# Substitutions in a minibinder against a bacterial MaoC family dehydratase

Target, a bacterial MaoC family dehydratase: MYEDIQDLKEDYIFPKSEHAPITRTMLALYAGASGDHNPIHIDIDFAKKAGLTDVIAHGMLIMSMASKSLTDIFLHENIKEIDVKFVSITKIGDRPIFNASVLRKKIHKNKRLLDLKISISDQNGDIKLDGTAKIELSDES

Starting minibinder: VELLLFLNFFRILLDAVENGDGKKVEKISKAMKKMKKKYEGTSDKKEFKKFMKMLSKPSDDSFKITRETMRELFKNSSDEFQEFFKELFSQ

Here is the predicted structure of the unmutated complex.
């Protein structure tokens, strides 16, 4: 799919990639593995007392989706930096969508560097996570 | 190298979580619990705490990870601490 990564140009927009809809099961599993036991992610009664309709996804679960999408495009060793902000909550049933575009392409010390704009949005276009990534491309790949 | 380990950990964890693979998540959870117990009284305790904090959203709603961030995390860590993450990637 992306065999021409070395020739990406500024303003190039990557194809969107969709992730699994958020379920309570996913949140239970992430809580168990991550140790993030904040009741806002686990306890529906607690979430309702906080003014929500249901538990909400862990921010870092959404971050992991962005990371997976980046590693679907680039080799892990090519990723130098991920720098994001958590813009809004992700609700049960939301369908996360990864977006990326090329902001800048530079050559530094014989390596191609890409600055990317990245985000996770839901099916309505509401931004959940927004930021940048820095990619260092090797000549042989 | 250390950023690669973090990215691979998330890739493995997310795959298990999205597919509802409770057995694989349980293996990860048990490994983390064992690691917490093993390093609680050692010099690796601080590095383990930093790693675990990275799995939760920071209070200021900003998250940045770089090769340098991960190098700092592991610079004082023991070989046993690092082997834990290598085992997770063998799945």
């Amino acid at each position: 799919m992306y065999e021409d990564i070395q020739d990406l140009k500024e303003d190039y927009i990557f194809p969107k990639s969709e992730h699994a809809p958020i379920t309570r099961t996913m949140l239970a599993l992430y809580a168990g593995a991550s140790g993030d036991h904040n009741p806002i992610h686990i306890d529906i009664d607690f979430a309702k007392k906080a003014g929500l309709t249901d538990v909400i996804a862990h921010g870092m679960l959404i971050m992991s989706m962005a990371s997976k999408s980046l590693t679907d495009i680039f080799l892990h060793e090519n990723i130098k930096e991920i720098d994001v902000k958590f813009v809004s909550i992700t609700k049960i049933g939301d369908r996360p969508i990864f977006n990326a575009s090329v902001l800048r392409k530079k050559i530094h010390k014989n390596k191609r560097l890409l600055d990317l704009k990245i985000s996770i949005s839901d099916q309505n276009g509401d931004i959940k996570l927004d930021g940048t990534a820095k990619i260092e491309l090797s000549d042989e790949s | 190298v250390e950023l690669l380990l973090f990215l691979n950990f998330f890739r493995i964890l997310l795959d298990a979580v999205e597919n509802g693979d409770g057995k694989k998540v349980e293996k990860i959870s048990k490994a983390m619990k064992k690691m917490k117990k093993k390093y609680e009284g050692t010099s690796d305790k601080k590095e383990f705490k930093k790693f675990m904090k990275m799995l939760s959203k920071p209070s200021d709603d900003s998250f940045k990870i770089t090769r340098e961030t991960m190098r700092e995390l592991f610079k004082n860590s023991s070989d046993e601490f690092q082997e834990f993450f290598k085992e997770l990637f063998s799945q």

All structures and binding effects described here were predicted by computation, and none was measured.

## Phe63Asn/Lys64Ser

Phe63Asn/Lys64Ser was predicted to diminish binding sharply relative to the starting design. On the binder's strand, Phe63 had rested against target Met60, Met63, Val84 and Phe86. Asn63 kept the backbone hydrogen bond to target Val84 but packed only against Phe86, while Ser64 gave up the salt bridge to target Glu81. A small polar side chain probably suited this hydrophobic patch poorly, though either substitution could have contributed.

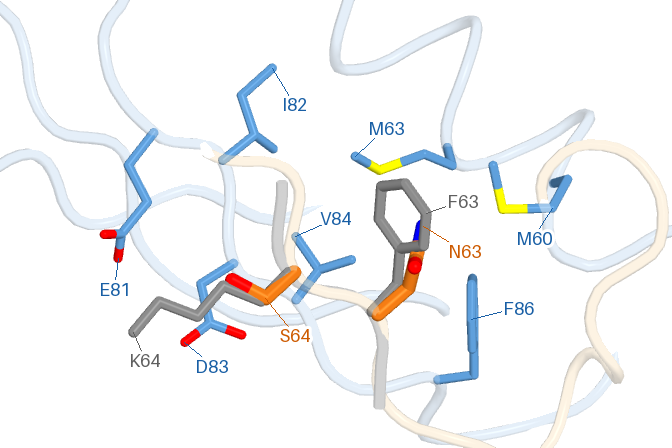
Phe63Asn/Lys64Ser, with old side chains gray, new ones orange, and target residues including Met60, Met63, Glu81 and Phe86 blue. These views use one predicted model apiece and draw its polar contacts as dashes; a bond that most other predictions lack is treated as absent in the text.

## Leu14Gln/Val25Gly/Pro58Ala

The Leu14Gln/Val25Gly/Pro58Ala variant greatly underperformed the starting design in silico. In the binder's first helix, Gln14 retained leucine's contacts with target Met65 and Lys68 and added a hydrogen bond to Ser64. In its second helix, Gly25 barely reached target Leu29, which valine had covered, and in its loop Ala58 lost a faint contact with target Phe86. Reduced hydrophobic burial and glycine's flexibility may have outweighed the new bond.

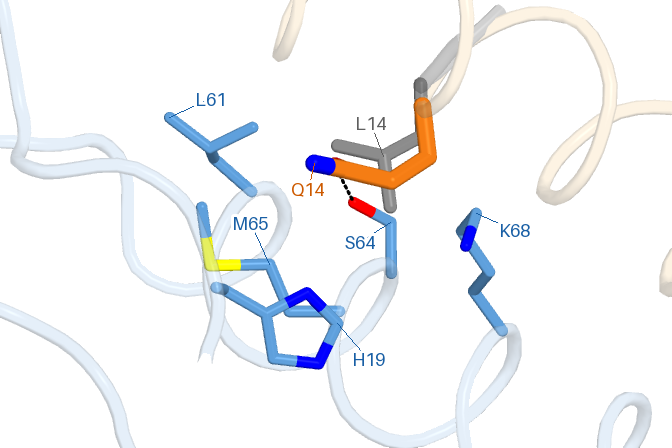
Leu14Gln beside target Ser64, Met65 and Lys68.

## Asn8Tyr/Asp61Ala/Arg67Lys

Asn8Tyr/Asp61Ala/Arg67Lys was computed to be unfavorable. Binder Tyr8 gained packing against target His76, but loop position 61 lost its backbone bond with target Phe86. Arg67, in the binder's fourth helix, had bonded to the backbone of target Glu77 and Lys80 and formed a salt bridge with Glu136. Lysine merely brushed Lys80, suggesting that positive charge alone could not replace arginine's branched hydrogen-bonding group.

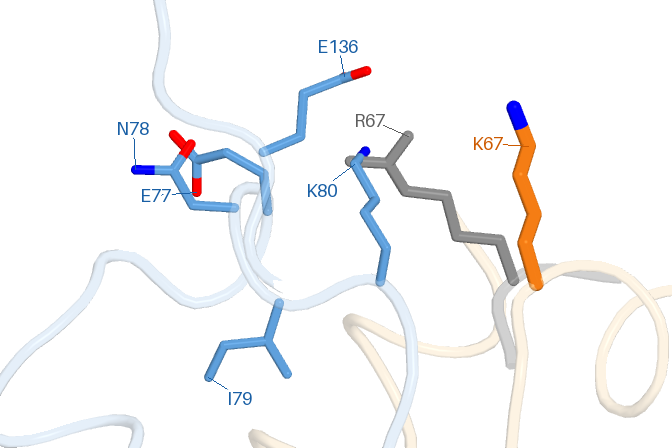
Arg67Lys near target Glu77, Lys80 and Glu136.

## Leu3Phe/Glu18Lys/Lys57Leu

With Leu3Phe/Glu18Lys/Lys57Leu, predicted binding diminished steeply. Binder Leu3 had contacted target Lys80, Glu18 had met target Ala20, and Lys57 had lain against target Gly59 and Phe86. The variant could not be placed reliably on the target, so no new contacts were available to explain the loss.

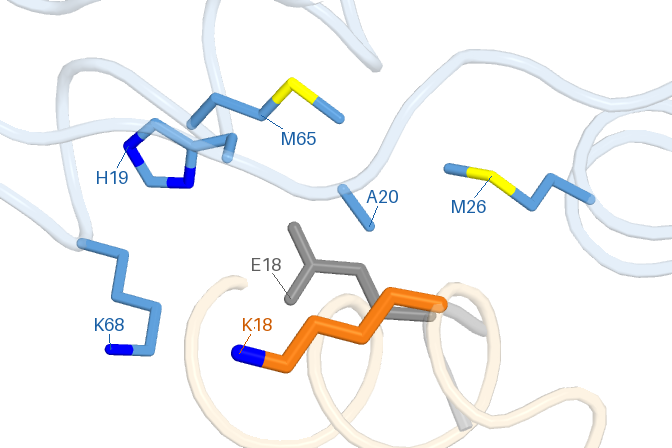
Glu18Lys with target His19, Ala20 and Lys68.

## Leu7Asp/Phe63Pro

Leu7Asp/Phe63Pro was computed to be highly unfavorable, and its bound arrangement was uncertain. Binder Leu7 had nestled among target Thr71, His76 and Ile79, where burying a charge would probably be costly. Proline at binder position 63 lacked both the aromatic ring and the backbone amide hydrogen used in strand pairing. Either change might have disrupted the interface.

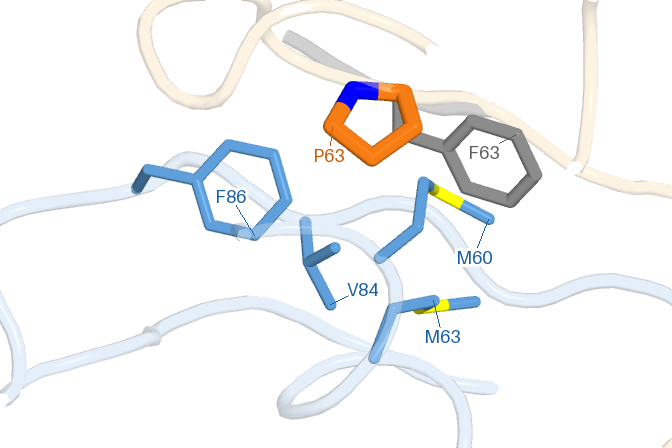
Phe63Pro beside target Met60, Met63, Val84 and Phe86.

## Phe10Asn/Glu18Tyr

In silico, Phe10Asn/Glu18Tyr underperformed by a wide margin. In the binder's first helix, Asn10 still touched target Ser64 but lost phenylalanine's contact with Met60. Tyr18 added a hydrogen bond to target His19 and packing against Met65, while binder Leu55 lost its hold on target Tyr30 and Ser34. Polarity at position 10 was a plausible liability, but its effect was not isolated.

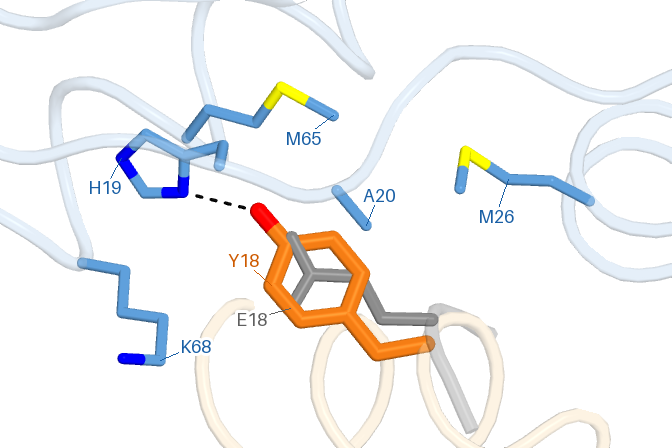
Glu18Tyr near target His19, Ala20 and Met65.

## Arg11Lys/Val17Tyr

Arg11Lys/Val17Tyr was predicted to diminish binding severely, and it yielded no dependable model of the complex. Binder Arg11 had hydrogen-bonded to target Thr71 and the Lys68 backbone and paired with Asp72. Further along the same binder helix, Val17 had fitted against target Met26 and Leu29. Lysine may have failed to sustain the polar network, or tyrosine may have been too bulky.

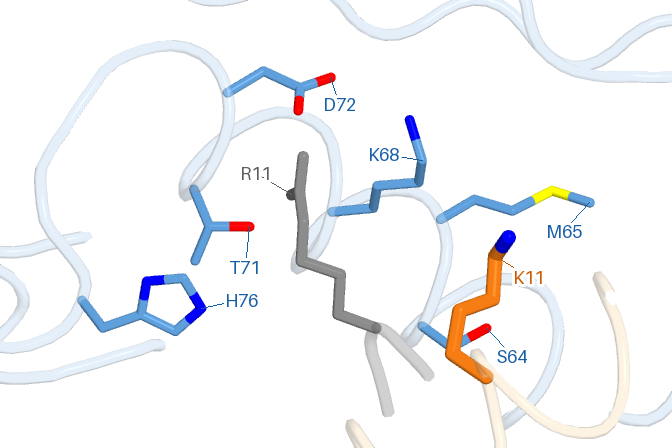
Arg11Lys, with the variant superimposed on the earlier design's pose, near target Lys68, Thr71 and Asp72.

## Leu3Ile/Gly20Asp/Phe63Met

The combination Leu3Ile/Gly20Asp/Phe63Met underperformed the starting design in silico. The binder's new methionine kept the strand pairing and the contacts with target Met60 and Phe86, but no longer packed against target Met63 or Val84. Binder Ile3 only grazed target Lys80, and loop residue Asp20 stayed peripheral. Binder Arg67 also lost its bonds to target Glu77 and Glu136, so the cost may have been spread over several sites.

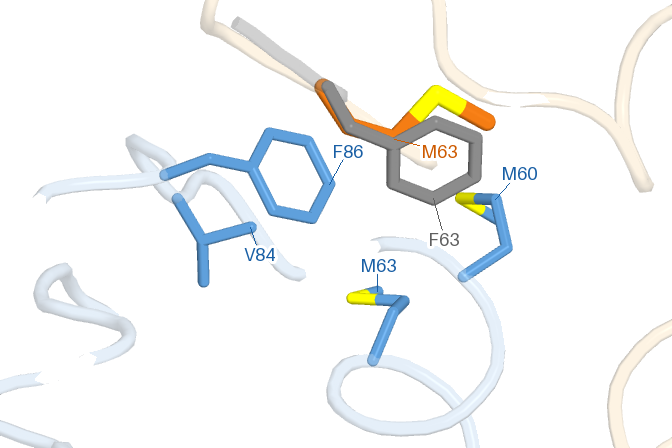
Phe63Met among target Met60, Met63, Val84 and Phe86.

## Leu4Ala/Ile65Val

Leu4Ala/Ile65Val was predicted to boost binding substantially. In the binder's first helix, Ala4 still touched target His76, and on its strand Val65 kept the backbone bond with target Ile82. Some contacts elsewhere even disappeared, including that of binder Leu7 with target Thr71, so the contacts did not explain the gain. Smaller side chains may simply have fitted more comfortably. Both substitutions were carried forward in the best design so far.

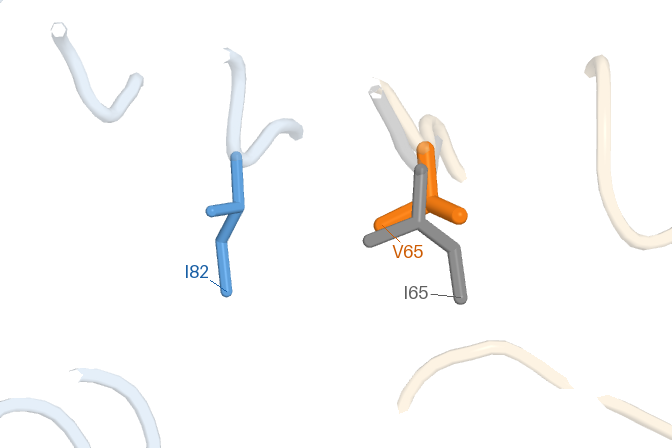
Ile65Val beside target Ile82.

## Leu7Tyr/Glu18Leu

Against the best design so far, Leu7Tyr/Glu18Leu was computed to be strongly unfavorable. Binder Tyr7 reached beyond target Ile79 to His76 and Ile82 and hydrogen-bonded to the Ile79 backbone. Leu18 traded glutamate's contacts with target His19 and Ala20 for Met26. Meanwhile, binder Asn8 and Arg67 lost their bonds to target His76 and Glu77, respectively, hinting that the larger ring disturbed its neighbors.

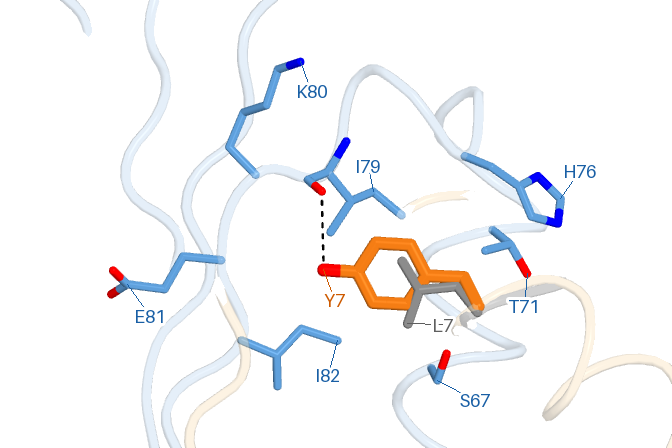
Leu7Tyr with target His76, Ile79 and Ile82.

## Phe10Ile/Glu47Lys/Phe63Tyr

Phe10Ile/Glu47Lys/Phe63Tyr outperformed the best design so far in silico. Binder Tyr63 preserved the strand pairing and kept an aromatic ring against target Met60, Met63 and Phe86. Ile10 touched target Ser64 but no longer the methionines, and Lys47, in the binder's third helix, made no lasting target contact. Elsewhere, binder Glu18 gained a salt bridge to target Lys68, and binder Val17 reached target Tyr30. These adjustments may have helped, though no single substitution could be credited. All three were carried forward.

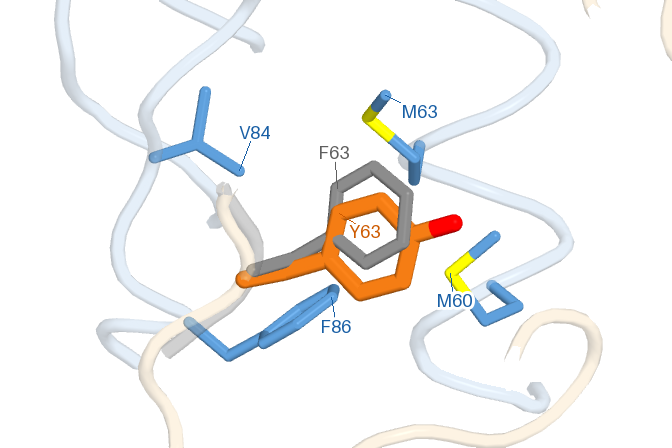
Phe63Tyr beside target Met60, Met63, Val84 and Phe86.

## Ser29Arg/Pro58Glu

Adding Ser29Arg/Pro58Glu was predicted to diminish binding greatly. In the binder's second helix, Arg29 replaced serine's hydrogen bond to the target Gly32 backbone with simple packing. Glu58 bonded to the target Gly59 backbone, but binder Leu55, Ser56 and Lys57 lost interactions with target Ser34, Asp36 and Gly59, respectively. Proline's rigidity may have been holding this loop in a useful shape.

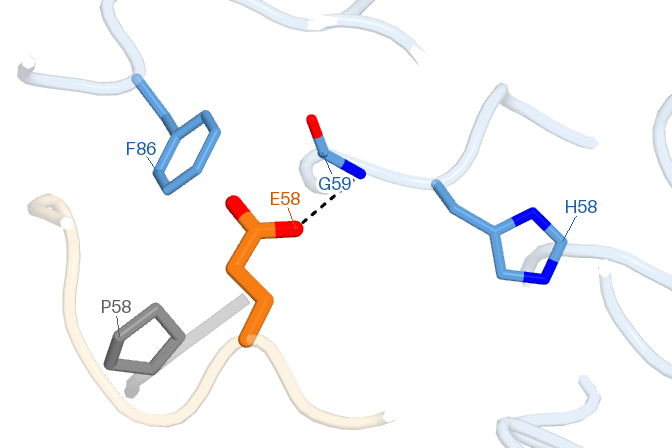
Pro58Glu near target His58, Gly59 and Phe86.

## Asn8Ile/Ser29Arg

Asn8Ile/Ser29Arg was computed to be roughly neutral and was not kept. Binder Ile8 leaned on target His76, which asparagine had only skimmed, and Arg29 again exchanged the hydrogen bond to target Gly32 for packing. Unless the effects canceled, Ser29Arg was tolerated, which pointed to Pro58Glu as the likelier problem in the preceding variant.

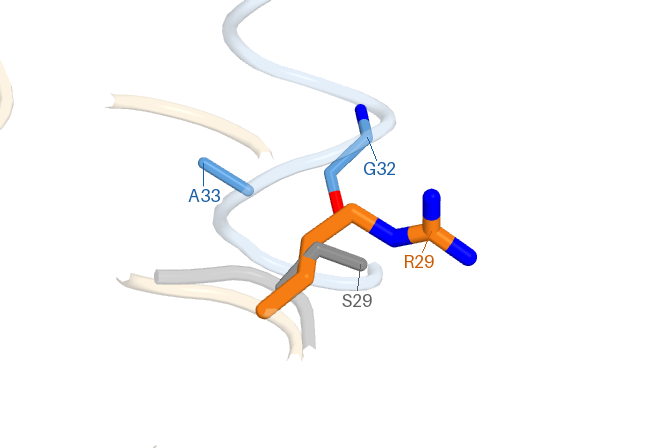
Ser29Arg beside target Gly32 and Ala33.

## Ser29Arg/Leu55Ala

The Ser29Arg/Leu55Ala variant underperformed heavily in silico. Ala55, in the binder's third helix, kept the backbone bond to target Tyr30 but lost leucine's packing against Ser34. Neighboring binder residues Ser56 and Lys57 parted from target Asp36 and Gly59, and Arg29 scarcely met the target. Because Ser29Arg had appeared tolerable, the missing leucine side chain was the more probable cause.

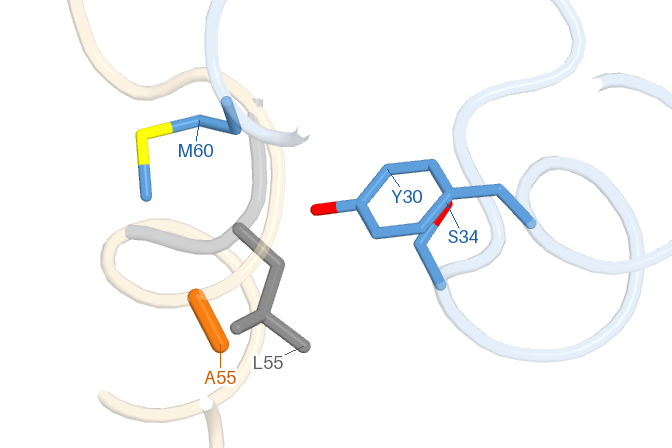
Leu55Ala with target Tyr30, Ser34 and Met60.

## Leu7Glu/Ser62Asp

Leu7Glu/Ser62Asp was computed to be very unfavorable, with no trustworthy placement on the target. Binder Leu7 had sat against target Ile79, whereas Ser62, on the binder's strand, had only lightly touched target Val84 and Lys85. The result echoed the variant containing Leu7Asp and suggested that this hydrophobic site disfavored acids, although neither acid was tried alone.

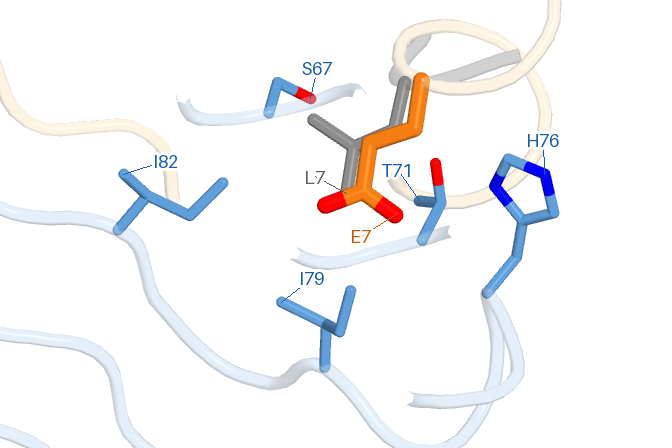
Leu7Glu near target Thr71, His76 and Ile79.

## Ser29Arg/Lys36Leu/Pro58Glu

Predicted binding diminished markedly with Ser29Arg/Lys36Leu/Pro58Glu. In the binder's second helix, Arg29 hardly reached target Gly32, and position 36 made no stable target contact before or after. Glu58 made none either, while binder Ser56 again lost its hydrogen bond to target Asp36 and Lys57 its contact with target Gly59. This repetition supported a structural role for proline.

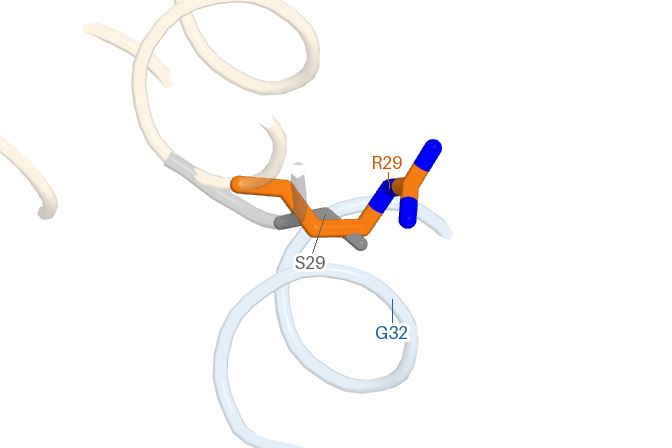
Ser29Arg next to target Gly32.

## Pro58Glu/Asp61Gly/Phe89Glu

Pro58Glu/Asp61Gly/Phe89Glu underperformed the best design so far in silico. Here binder Glu58 hydrogen-bonded to target Asn38 and His41 but lay near the like-charged Asp36. Gly61 kept the backbone bond with target Phe86, and position 89, in the binder's fifth helix, remained off the interface. The same interactions of binder Ser56 and Lys57 vanished again, so the new bonds apparently did not compensate for an altered loop.

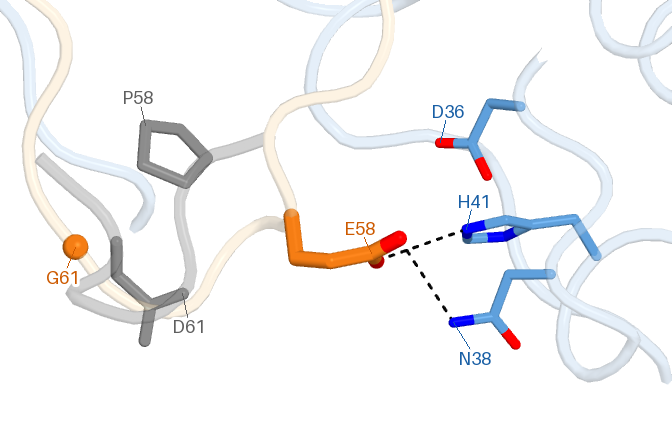
Pro58Glu/Asp61Gly, with the old binder superimposed on the new pose, near target Asp36, Asn38 and His41.

## Leu7Phe/Lys64Trp

Leu7Phe/Lys64Trp was predicted to diminish binding sharply. Binder Phe7 spread from target Ile79 onto Ser67, Thr71, His76 and Ile82, and Trp64 replaced the salt bridge to target Glu81 with a hydrogen bond. Binder Asp15 and Glu18 also lost their salt bridges to target Lys68. As with tyrosine, a ring at position 7 may have added local contacts at the expense of others, though tryptophan could have shared the blame.

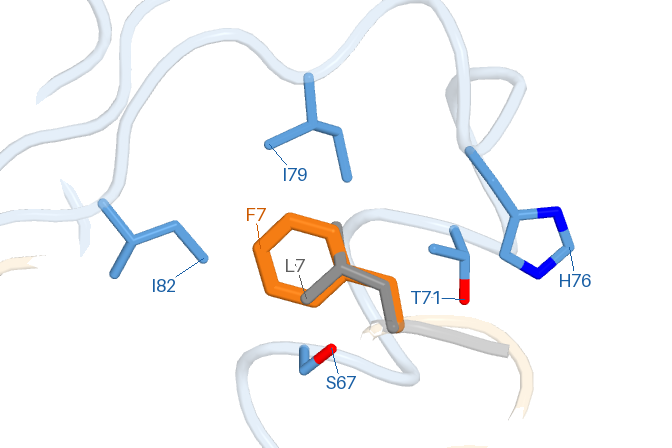
Leu7Phe among target Ser67, Thr71, His76, Ile79 and Ile82.

## The resulting design and what the predictions favor

The best design overall carried Leu4Ala/Phe10Ile/Glu47Lys/Phe63Tyr/Ile65Val. It far outperformed the starting design in silico, and its interface was predicted with confidence.

Final sequence: VELALFLNFIRILLDAVENGDGKKVEKISKAMKKMKKKYEGTSDKKKFKKFMKMLSKPSDDSYKVTRETMRELFKNSSDEFQEFFKELFSQ

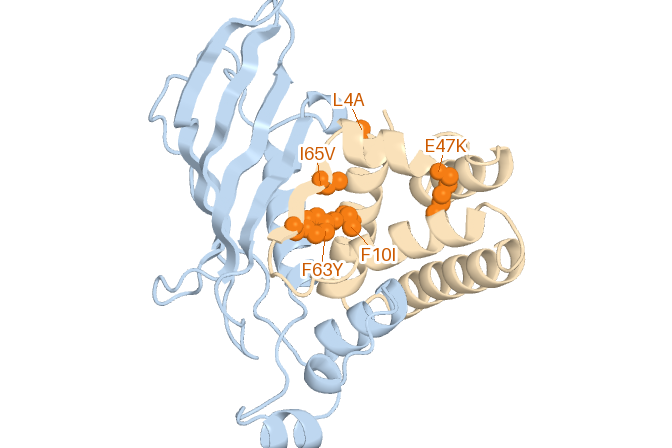
The whole final complex, with the target pale blue, the binder pale orange and side chains that differ from the start as orange spheres.

Along the binder's first helix, the predictions favored aliphatic side chains: Leu7 against target Ile79, Ile10 against target Ser64, Leu14 against target Met65, and Val17 against target Met26, Leu29 and Tyr30. Charged binder residues complemented them, with Arg11 pairing with target Asp72, and Asp15 and Glu18 with target Lys68.

On the binder's strand, they favored backbone pairing with target Ile82 and Val84, an aromatic residue at position 63 over target Met60, Met63 and Phe86, and Lys64 opposite target Glu81. Just beyond it, binder Arg67 reached target Glu136. The smaller binder residues Ala4 and Val65 were favored as a pair, while Leu55 and Pro58 appeared to support the loop beside target Asp36 and Gly59.

Because substitutions came in groups, what to avoid remained an inference. The predictions disfavored binder variants with acidic or aromatic residues at position 7, polar residues at 10 or 14, lysine in place of Arg11 or Arg67, a nonaromatic residue at 63, or replacements of Glu18, Leu55 or Pro58. Extra contacts at one position often accompanied a poorer prediction when established interactions were lost elsewhere.